Researcher: The target is prefoldin subunit alpha.

Target sequence: MDESERELQQLVDALPQYENQVRYWESQLEAISNVRNDVYQAQETIEGMLDSKPGMELLVPVGHSTSLFTKVDDLDRVLVGIGSRVFLETTRTDSLDRLSKRLEGLNEAGRTYSESLEKSKKDYNAVRERAESLSQNRGPN

Starting minibinder: MRDLSPRTEARLRRVVLQAAQLLPVNATEAEIRARAERRLRHALDIGPHADERAGWDEDDVERFVERVLEEAAS

In silico complex, binder last:
């Protein structure tokens, strides 16, 4: 096996690893997007209550496409998770501030992961193009 | 305005459908649509497969949301 043939075989053997790296960052970005969506849901629910009166009717899902009609008794009492399965009772304004900070962190992580994805795609394409070039120069066997 | 892969389309459909949940009992169709459009715009901003969504304008967002909501109602 000459040097060119050895390089081609090494590149072809490595392609799955590069593709897996791309898939990894795609999966991480999908996870970030899901968490961002969840935070927006909480934020919009709490913000939608800003213009509401106590006793506003709200549907609360309890599973299996089933919801309860409920009324919010205190529009300024919110329970927020602060990590390590610890929860804090706080005000609506404080909860919105905490949710905004969470979004800032998710946006920052998402942009960092996007850069890693783009680098992983470049690495994959470089290896693929090199392998194609070596394969074309060799002709069919 | 490219066609979306099935995985990307399924993901964006979930975003739209989730935006229609936990609304006040008297939410109007316009309020539901506006919320879904906001959420779709956020999902287009950060996420995988950005090149599939490149070049989407406001009409693309509105059409996608209308299509998903109409299909869910049928």
């Amino acid at each position: 096996m000459d040097e060119s043939e050895r390089e081609l075989q090494q590149l072809v053997d490595a392609l799955p690893q590069y593709e897996n790296q791309v898939r990894y960052w795609e999966s991480q970005l999908e996870a970030i997007s899901n968490v961002r969506n969840d935070v927006y849901q909480a934020q919009e629910t709490i913000e939608g209550m800003l213009d509401s009166k106590p006793g506003m009717e709200l549907l609360v899902p309890v599973g299996h496409s089933t919801s309860l009609f409920t009324k919010v008794d205190d529009l300024d009492r919110v329970l927020v998770g602060i990590g390590s399965r610890v929860f804090l009772e706080t005000t609506r304004t404080d909860s919105l501030d905490r949710l905004s900070k969470r979004l800032e962190g998710l946006n920052e992580a998402g942009r960092t992961y996007s850069e890693s994805l783009e680098k992983s795609k470049k690495d994959y394409n470089a290896v693929r193009e090199r392998a194609e070039s070596l394969s074309q120069n060799r002709g069919p066997n | 305005m490219r066609d979306l892969s099935p995985r990307t389309e399924a993901r964006l459909r979930r975003v739209v459908l989730q935006a229609a949940q936990l609304l006040p009992v008297n939410a109007t169709e316009a309020e539901i649509r506006a919320r879904a459009e906001r959420r779709l715009r956020h999902a287009l901003d950060i996420g995988p497969h950005a090149d599939e969504r490149a070049g989407w304008d406001e009409d693309d967002v509105e059409r996608f949301v209308e299509r998903v909501l109409e299909e869910a109602a049928s």

Modeller: All the structures and outcomes here are computed predictions, untested by experiment.

Researcher: What does the first step, L23F + P24Q + R63E in the binder, do?

Modeller: Predicted affinity is about unchanged, so the starting design remains the current lead. In the loop after helix 1, F23 only grazes target L59, much as leucine did, while Q24 settles against target M56. Position 63, in helix 3, stays clear of the target. Hydrogen bonds to target S33 and N37 are lost, perhaps offsetting the new packing.

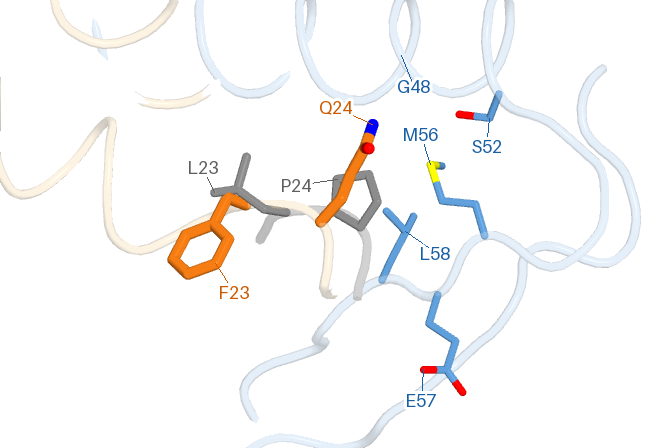
P24Q and L23F near target M56, E57 and L58, with old side chains gray, new ones orange and target residues blue. Only one of the repeated predictions is pictured each time, with dashes for its possible hydrogen bonds; a bond that most other predictions lack is treated as absent in the text.

Researcher: And L22P + E66D?

Modeller: That scores far below the current lead, with no reliable binding mode. Binder L22, in that same loop, rested against target P61, while E66 in helix 3 had no lasting contact. Either substitution could be responsible.

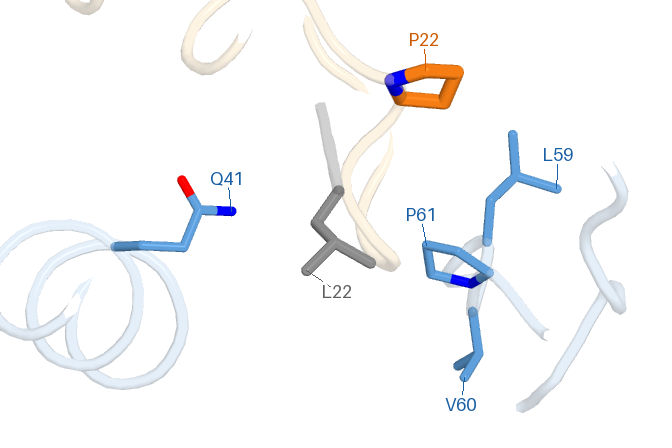
L22P laid onto the earlier pose, near target L59, V60 and P61.

Researcher: What about R7V + R14K, in helix 1?

Modeller: Predicted affinity is lower, and the placement becomes uncertain. Both arginines formed salt bridges with target E30. Valine cannot do that, and lysine keeps the charge but has less reach and fewer hydrogen-bond donors.

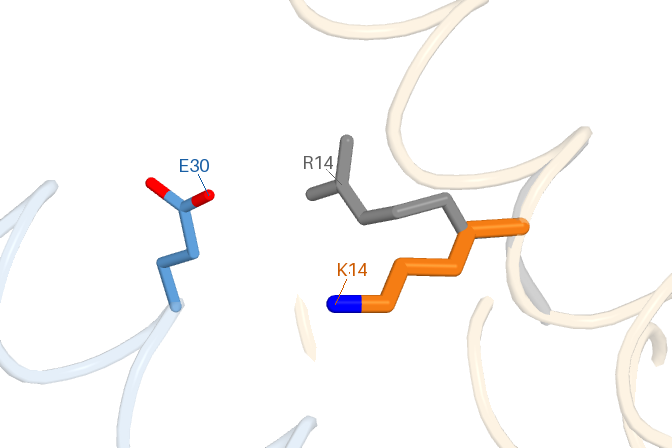
R14K laid onto the earlier pose, beside target E30.

Researcher: In helix 2, how does R35Q + R39K fare?

Modeller: It scores far below the current lead and has no dependable pose. Both arginines paired with target E44, and binder R39 also hydrogen-bonded to target N37 and Q41. Disturbing the two together may undo that polar network.

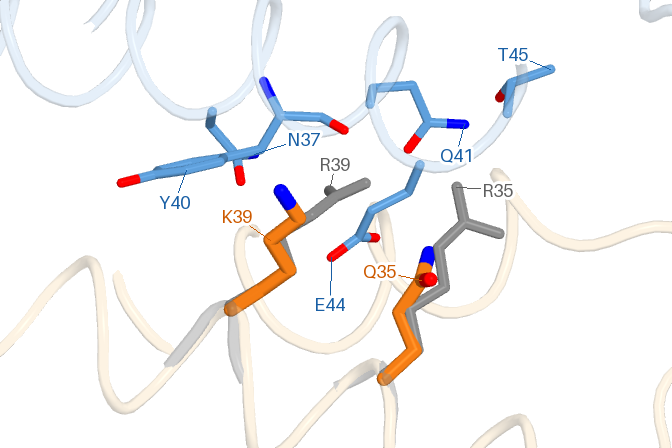
R39K and R35Q laid onto the earlier pose, near target N37, Y40, Q41 and E44.

Researcher: And R7D + R35K + R39K?

Modeller: Predicted affinity is again far lower, with no clear placement. The lysines preserve both positive charges facing target E44, so charge alone may be insufficient there, although the simultaneous charge reversal near target E30 clouds that inference.

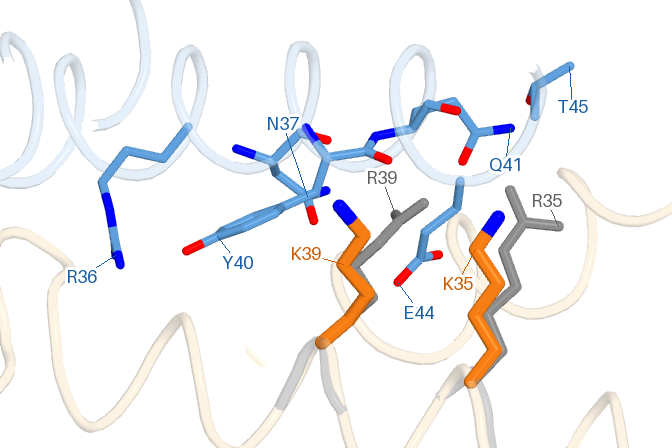
R39K and R35K laid onto the earlier pose, near target N37, Y40, Q41 and E44.

Researcher: What happens with R7D + P24Q + R39Q?

Modeller: This scores above the starting design and becomes the current lead. Binder D7 gives up the salt bridge to target E30, and Q39 drops the one to target E44 but hydrogen-bonds to target N37. Binder Q24 lies against target M56 and L58, and binder L23 gains a backbone hydrogen bond with target L59. Closer pairing with that strand may help, though no substitution is isolated. Evidently the arginines at 7 and 39 are replaceable.

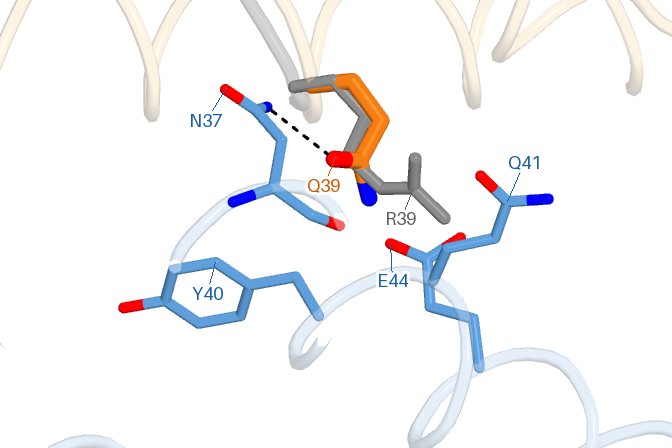
R39Q beside target N37, Y40, Q41 and E44.

Researcher: From there, R11Q + L22I + I46A?

Modeller: Predicted affinity is far lower, and no convincing complex forms. Binder R11, in helix 1, lay against target E30, and L22 against target L59. Binder I46, in the loop after helix 2, nestled against target R36, N107 and G110. Alanine would leave much of that space empty, one plausible cause among three.

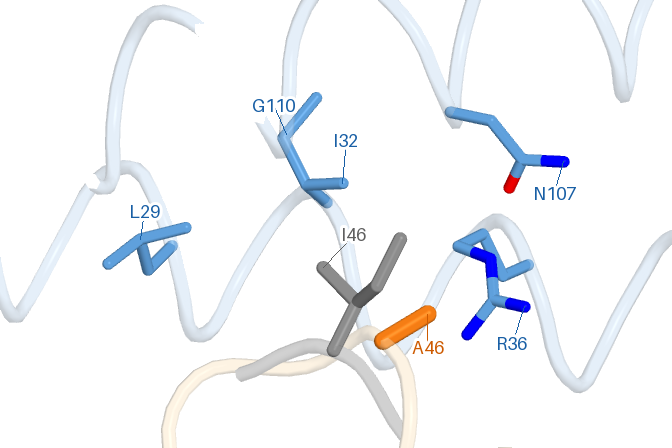
I46A laid onto the earlier pose, near target R36, N107 and G110.

Researcher: How about V15A + L22P?

Modeller: Predicted affinity is higher, and both substitutions enter the current lead. Binder A15, in helix 1, skims target N37 as valine did, and P22 keeps the packing on target L59. The gains are nearby: binder R11 leans on target S33, while R14 lies against target N34 and forms a salt bridge with target D38. Helix 1 may be seating better. Proline at 22 is thus acceptable here, despite step 2.

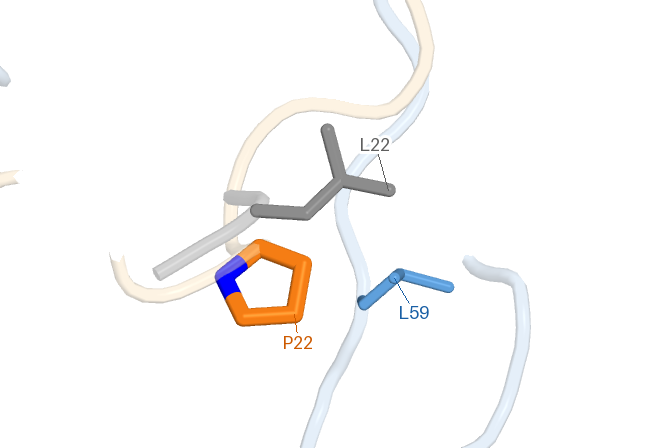
L22P beside target L59.

Researcher: What does Q18I + R35M do?

Modeller: It scores far below the current lead, without a trustworthy pose. Binder Q18, in helix 1, hydrogen-bonded to target D38 and Q41, while R35 only brushed target E44. Two hydrophobic side chains probably suit this polar stretch poorly.

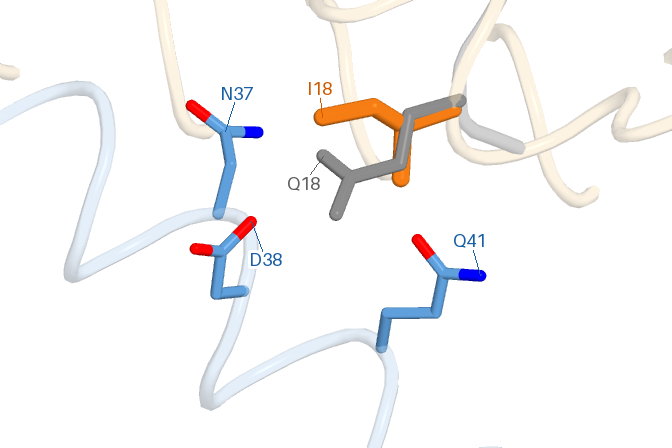
Q18I laid onto the earlier pose, near target N37, D38 and Q41.

Researcher: And L23F + R53Y + R63E?

Modeller: This scores above the current lead and replaces it. Binder F23 trades the backbone hydrogen bond with target L59 for packing against target T45, and binder H49 regains contact with target E26. Neither Y53, in the loop after helix 2, nor E63 steadily touches the target. The ring's packing may contribute, but L23F and R63E were also part of the neutral first step, so the contacts don't fully explain the gain.

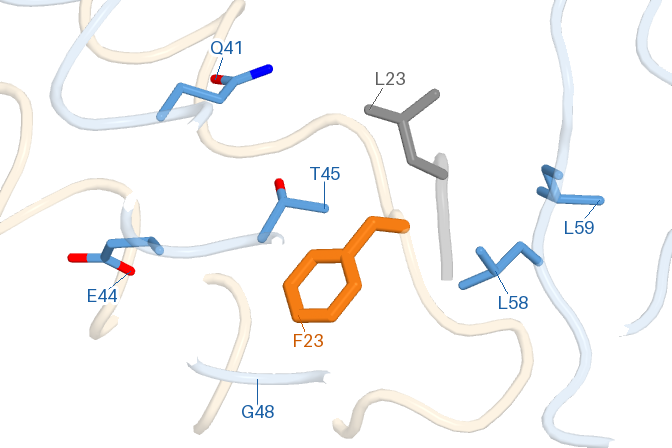
L23F near target T45, L58 and L59.

Researcher: What comes of R14T + A15S + R38N?

Modeller: Far lower predicted affinity. Binder S15 adds a hydrogen bond to target N37, but T14 loses target N34 and D38, and N38, in helix 2, loses the salt bridge to target E44. Short, neutral side chains seem unable to stand in for arginines reaching those acids.

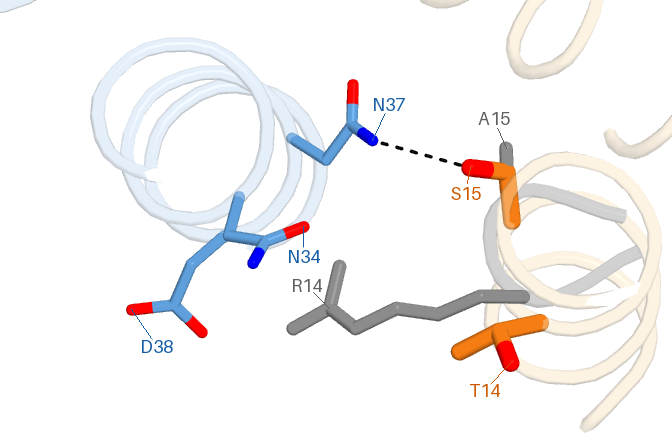
R14T and A15S near target N34, N37 and D38.

Researcher: And P22M + H42F?

Modeller: The pair scores below the current lead. Binder M22 grazes target T45 instead of L59. In helix 2, F42 keeps histidine's contacts with target R36 and Y40 and adds packing on target R36 and L103. However, binder R11 loses its packing on target S33, and Q39 a backbone hydrogen bond to target N37, so the larger ring may come at its neighbours' expense.

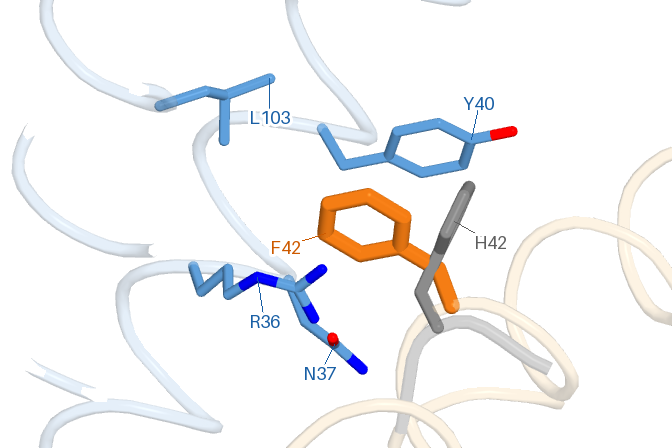
H42F among target R36, N37, Y40 and L103.

Researcher: What about P22F + V25A?

Modeller: Predicted affinity is essentially level, and the current lead stays. Binder F22 touches target L59 as lightly as proline did. A25, in the same loop, loses a backbone hydrogen bond to target E57 but still fits against target E57, L59 and F69, suggesting that a small nonpolar side chain suffices.

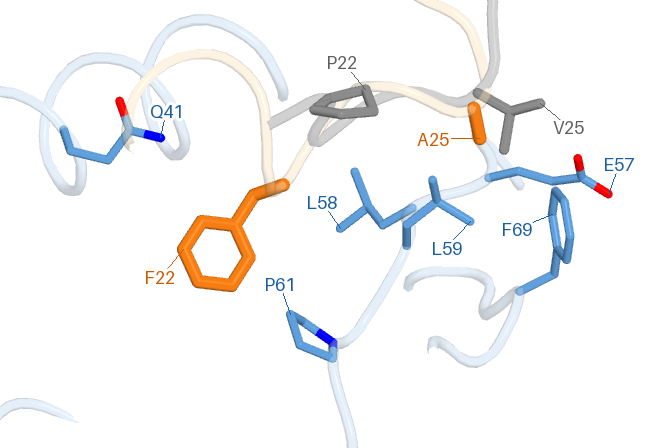
V25A and P22F near target E57, L59, P61 and F69.

Researcher: In helix 1, A15I + Q18A + A19H?

Modeller: Predicted affinity is lower. Binder H19 gains a hydrogen bond and packing with target Q41, while I15 still only skims target N37. But A18 loses the hydrogen bonds to target D38 and Q41, and binder R14 lets go of target N34 and D38. Losing both links to that aspartate probably outweighs the gain.

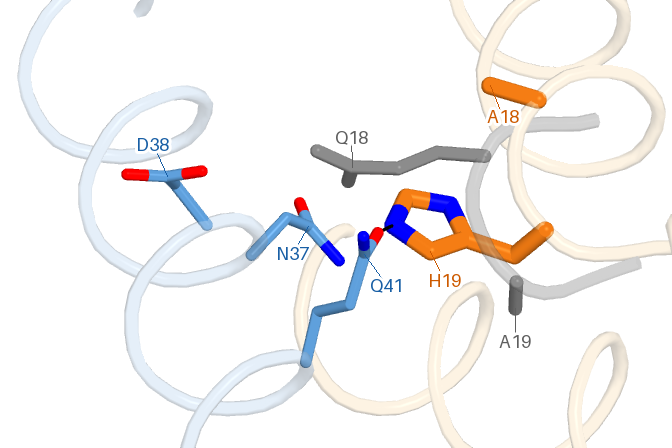
A19H and Q18A near target N37, D38 and Q41.

Researcher: How does R11K + Q18H + R35A do?

Modeller: It scores far below the current lead. Binder K11 keeps a hydrogen bond to target S33 and adds a salt bridge with target E30. H18 retains the backbone bond to target Q41, but both it and binder R14 lose target D38, which may again matter. Binder A35, like the arginine, hardly touches target E44, so contacts reveal little about its role.

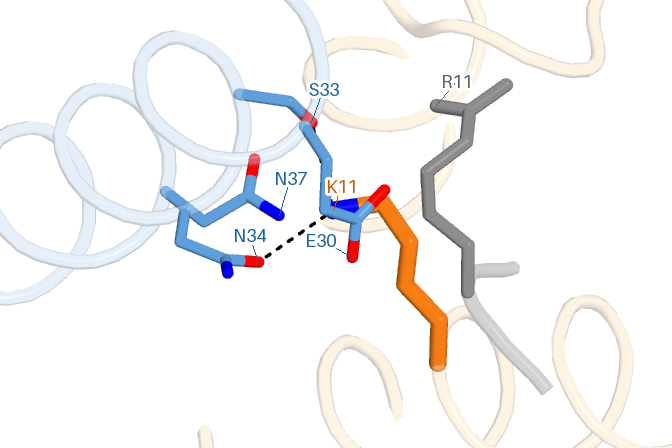
R11K near target E30, S33, N34 and N37.

Researcher: And A19P + D45N + P48M?

Modeller: Predicted affinity is far lower, with no settled pose. Proline at 19 could distort the binder's helix 1. N45, in helix 2, lacks the charge that paired aspartate with target R36. In the following loop, methionine replaces a rigid proline that fitted against target E26, L29 and E30. Any of these could contribute.

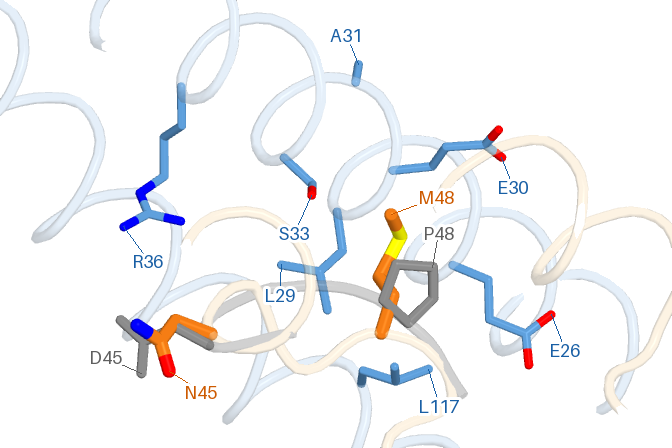
P48M and D45N laid onto the earlier pose, near target E26, L29, E30 and R36.

Researcher: What does P22L + G47N give?

Modeller: It scores far below the current lead and cannot be placed reliably. Binder P22 only grazed target L59, and G47 target L29 and S33. Earlier leads had leucine at 22, so I suspect the loop needs glycine's small size or backbone freedom at 47, though that isn't isolated.

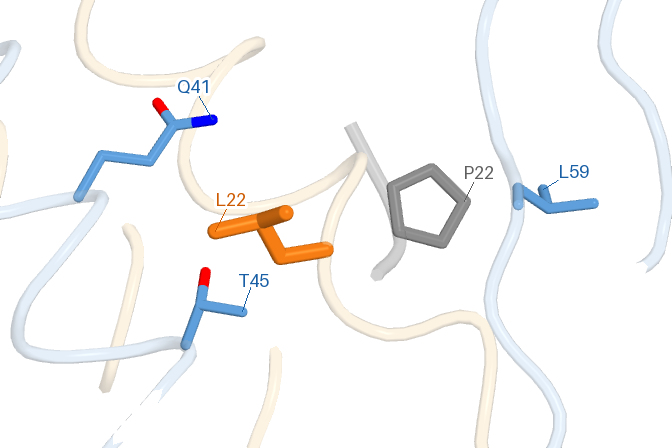
P22L near target Q41, T45 and L59.

Researcher: And R14N + I46M + P48A?

Modeller: Lower predicted affinity. Binder M46 keeps isoleucine's contacts and adds packing on target L29 and S33, while A48 loses target L29 but gains a backbone hydrogen bond to target E30. The clearer loss is in helix 1: binder N14 no longer reaches target N34 or D38, and Q18 loses its bonds to target D38 and Q41.

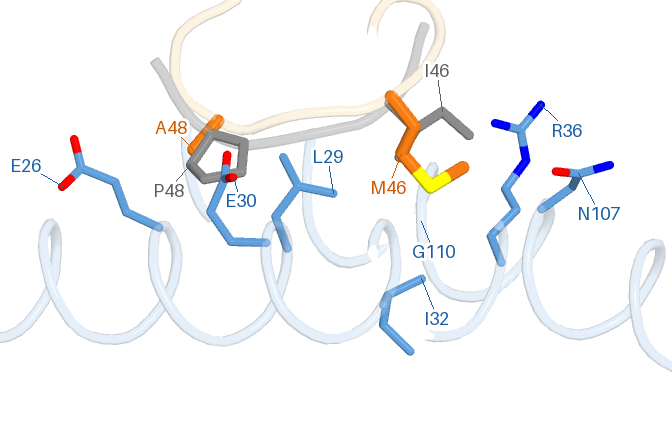
I46M and P48A near target E26, L29, E30, R36 and G110.

Researcher: What about R14K + F23L + H49D?

Modeller: That scores far below the current lead. Binder L23 still packs on target T45 and regains the backbone bond with target L59. But K14, though positive, loses target N34 and D38. Binder D49, in the loop after helix 2, loses histidine's contact with target E26, plausibly because the two acids repel.

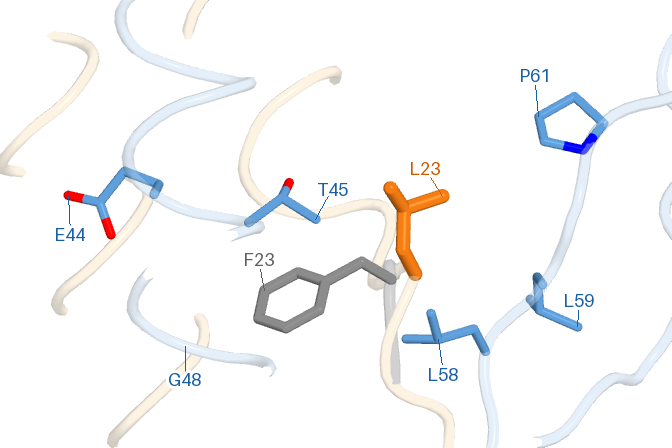
F23L near target T45, L58 and L59.

Researcher: Which design is best overall, and what does this target want?

Modeller: The lead from step 10, carrying R7D + V15A + L22P + L23F + P24Q + R39Q + R53Y + R63E. Its predicted affinity is far higher than the starting design's, and its interface is modelled with confidence.

Final sequence: MRDLSPDTEARLRRAVLQAAQPFQVNATEAEIRARAERQLRHALDIGPHADEYAGWDEDDVEEFVERVLEEAAS

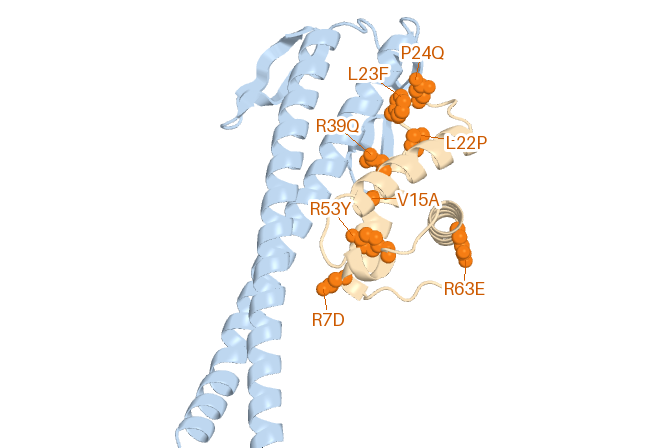
The whole final complex, with the target pale blue, the binder pale orange and side chains that differ from the start as orange spheres.

Modeller: The predictions favor long polar side chains along the target's helix: binder R11 at target S33, R14 and Q18 at target D38, Q39 at target N37, and R38 at target E44. Binder H42 rests on target Y40, and D45 pairs with target R36.

They also favor packing by the two loops. In one, binder F23 meets target T45, Q24 meets target M56, and a small nonpolar residue at 25 meets target E57, L59 and F69. In the other, hydrophobic binder I46 sits against target R36 and G110, compact P48 against target L29, and H49 against target E26.

Every variant replacing binder R11, R14, Q18 or R35 scores lower, even with lysine in place of arginine, although each carries other substitutions too. The predictions likewise argue for keeping binder G47, and against proline within helix 1, an acid facing target E26, or extra contacts gained at the cost of the bonds to target D38.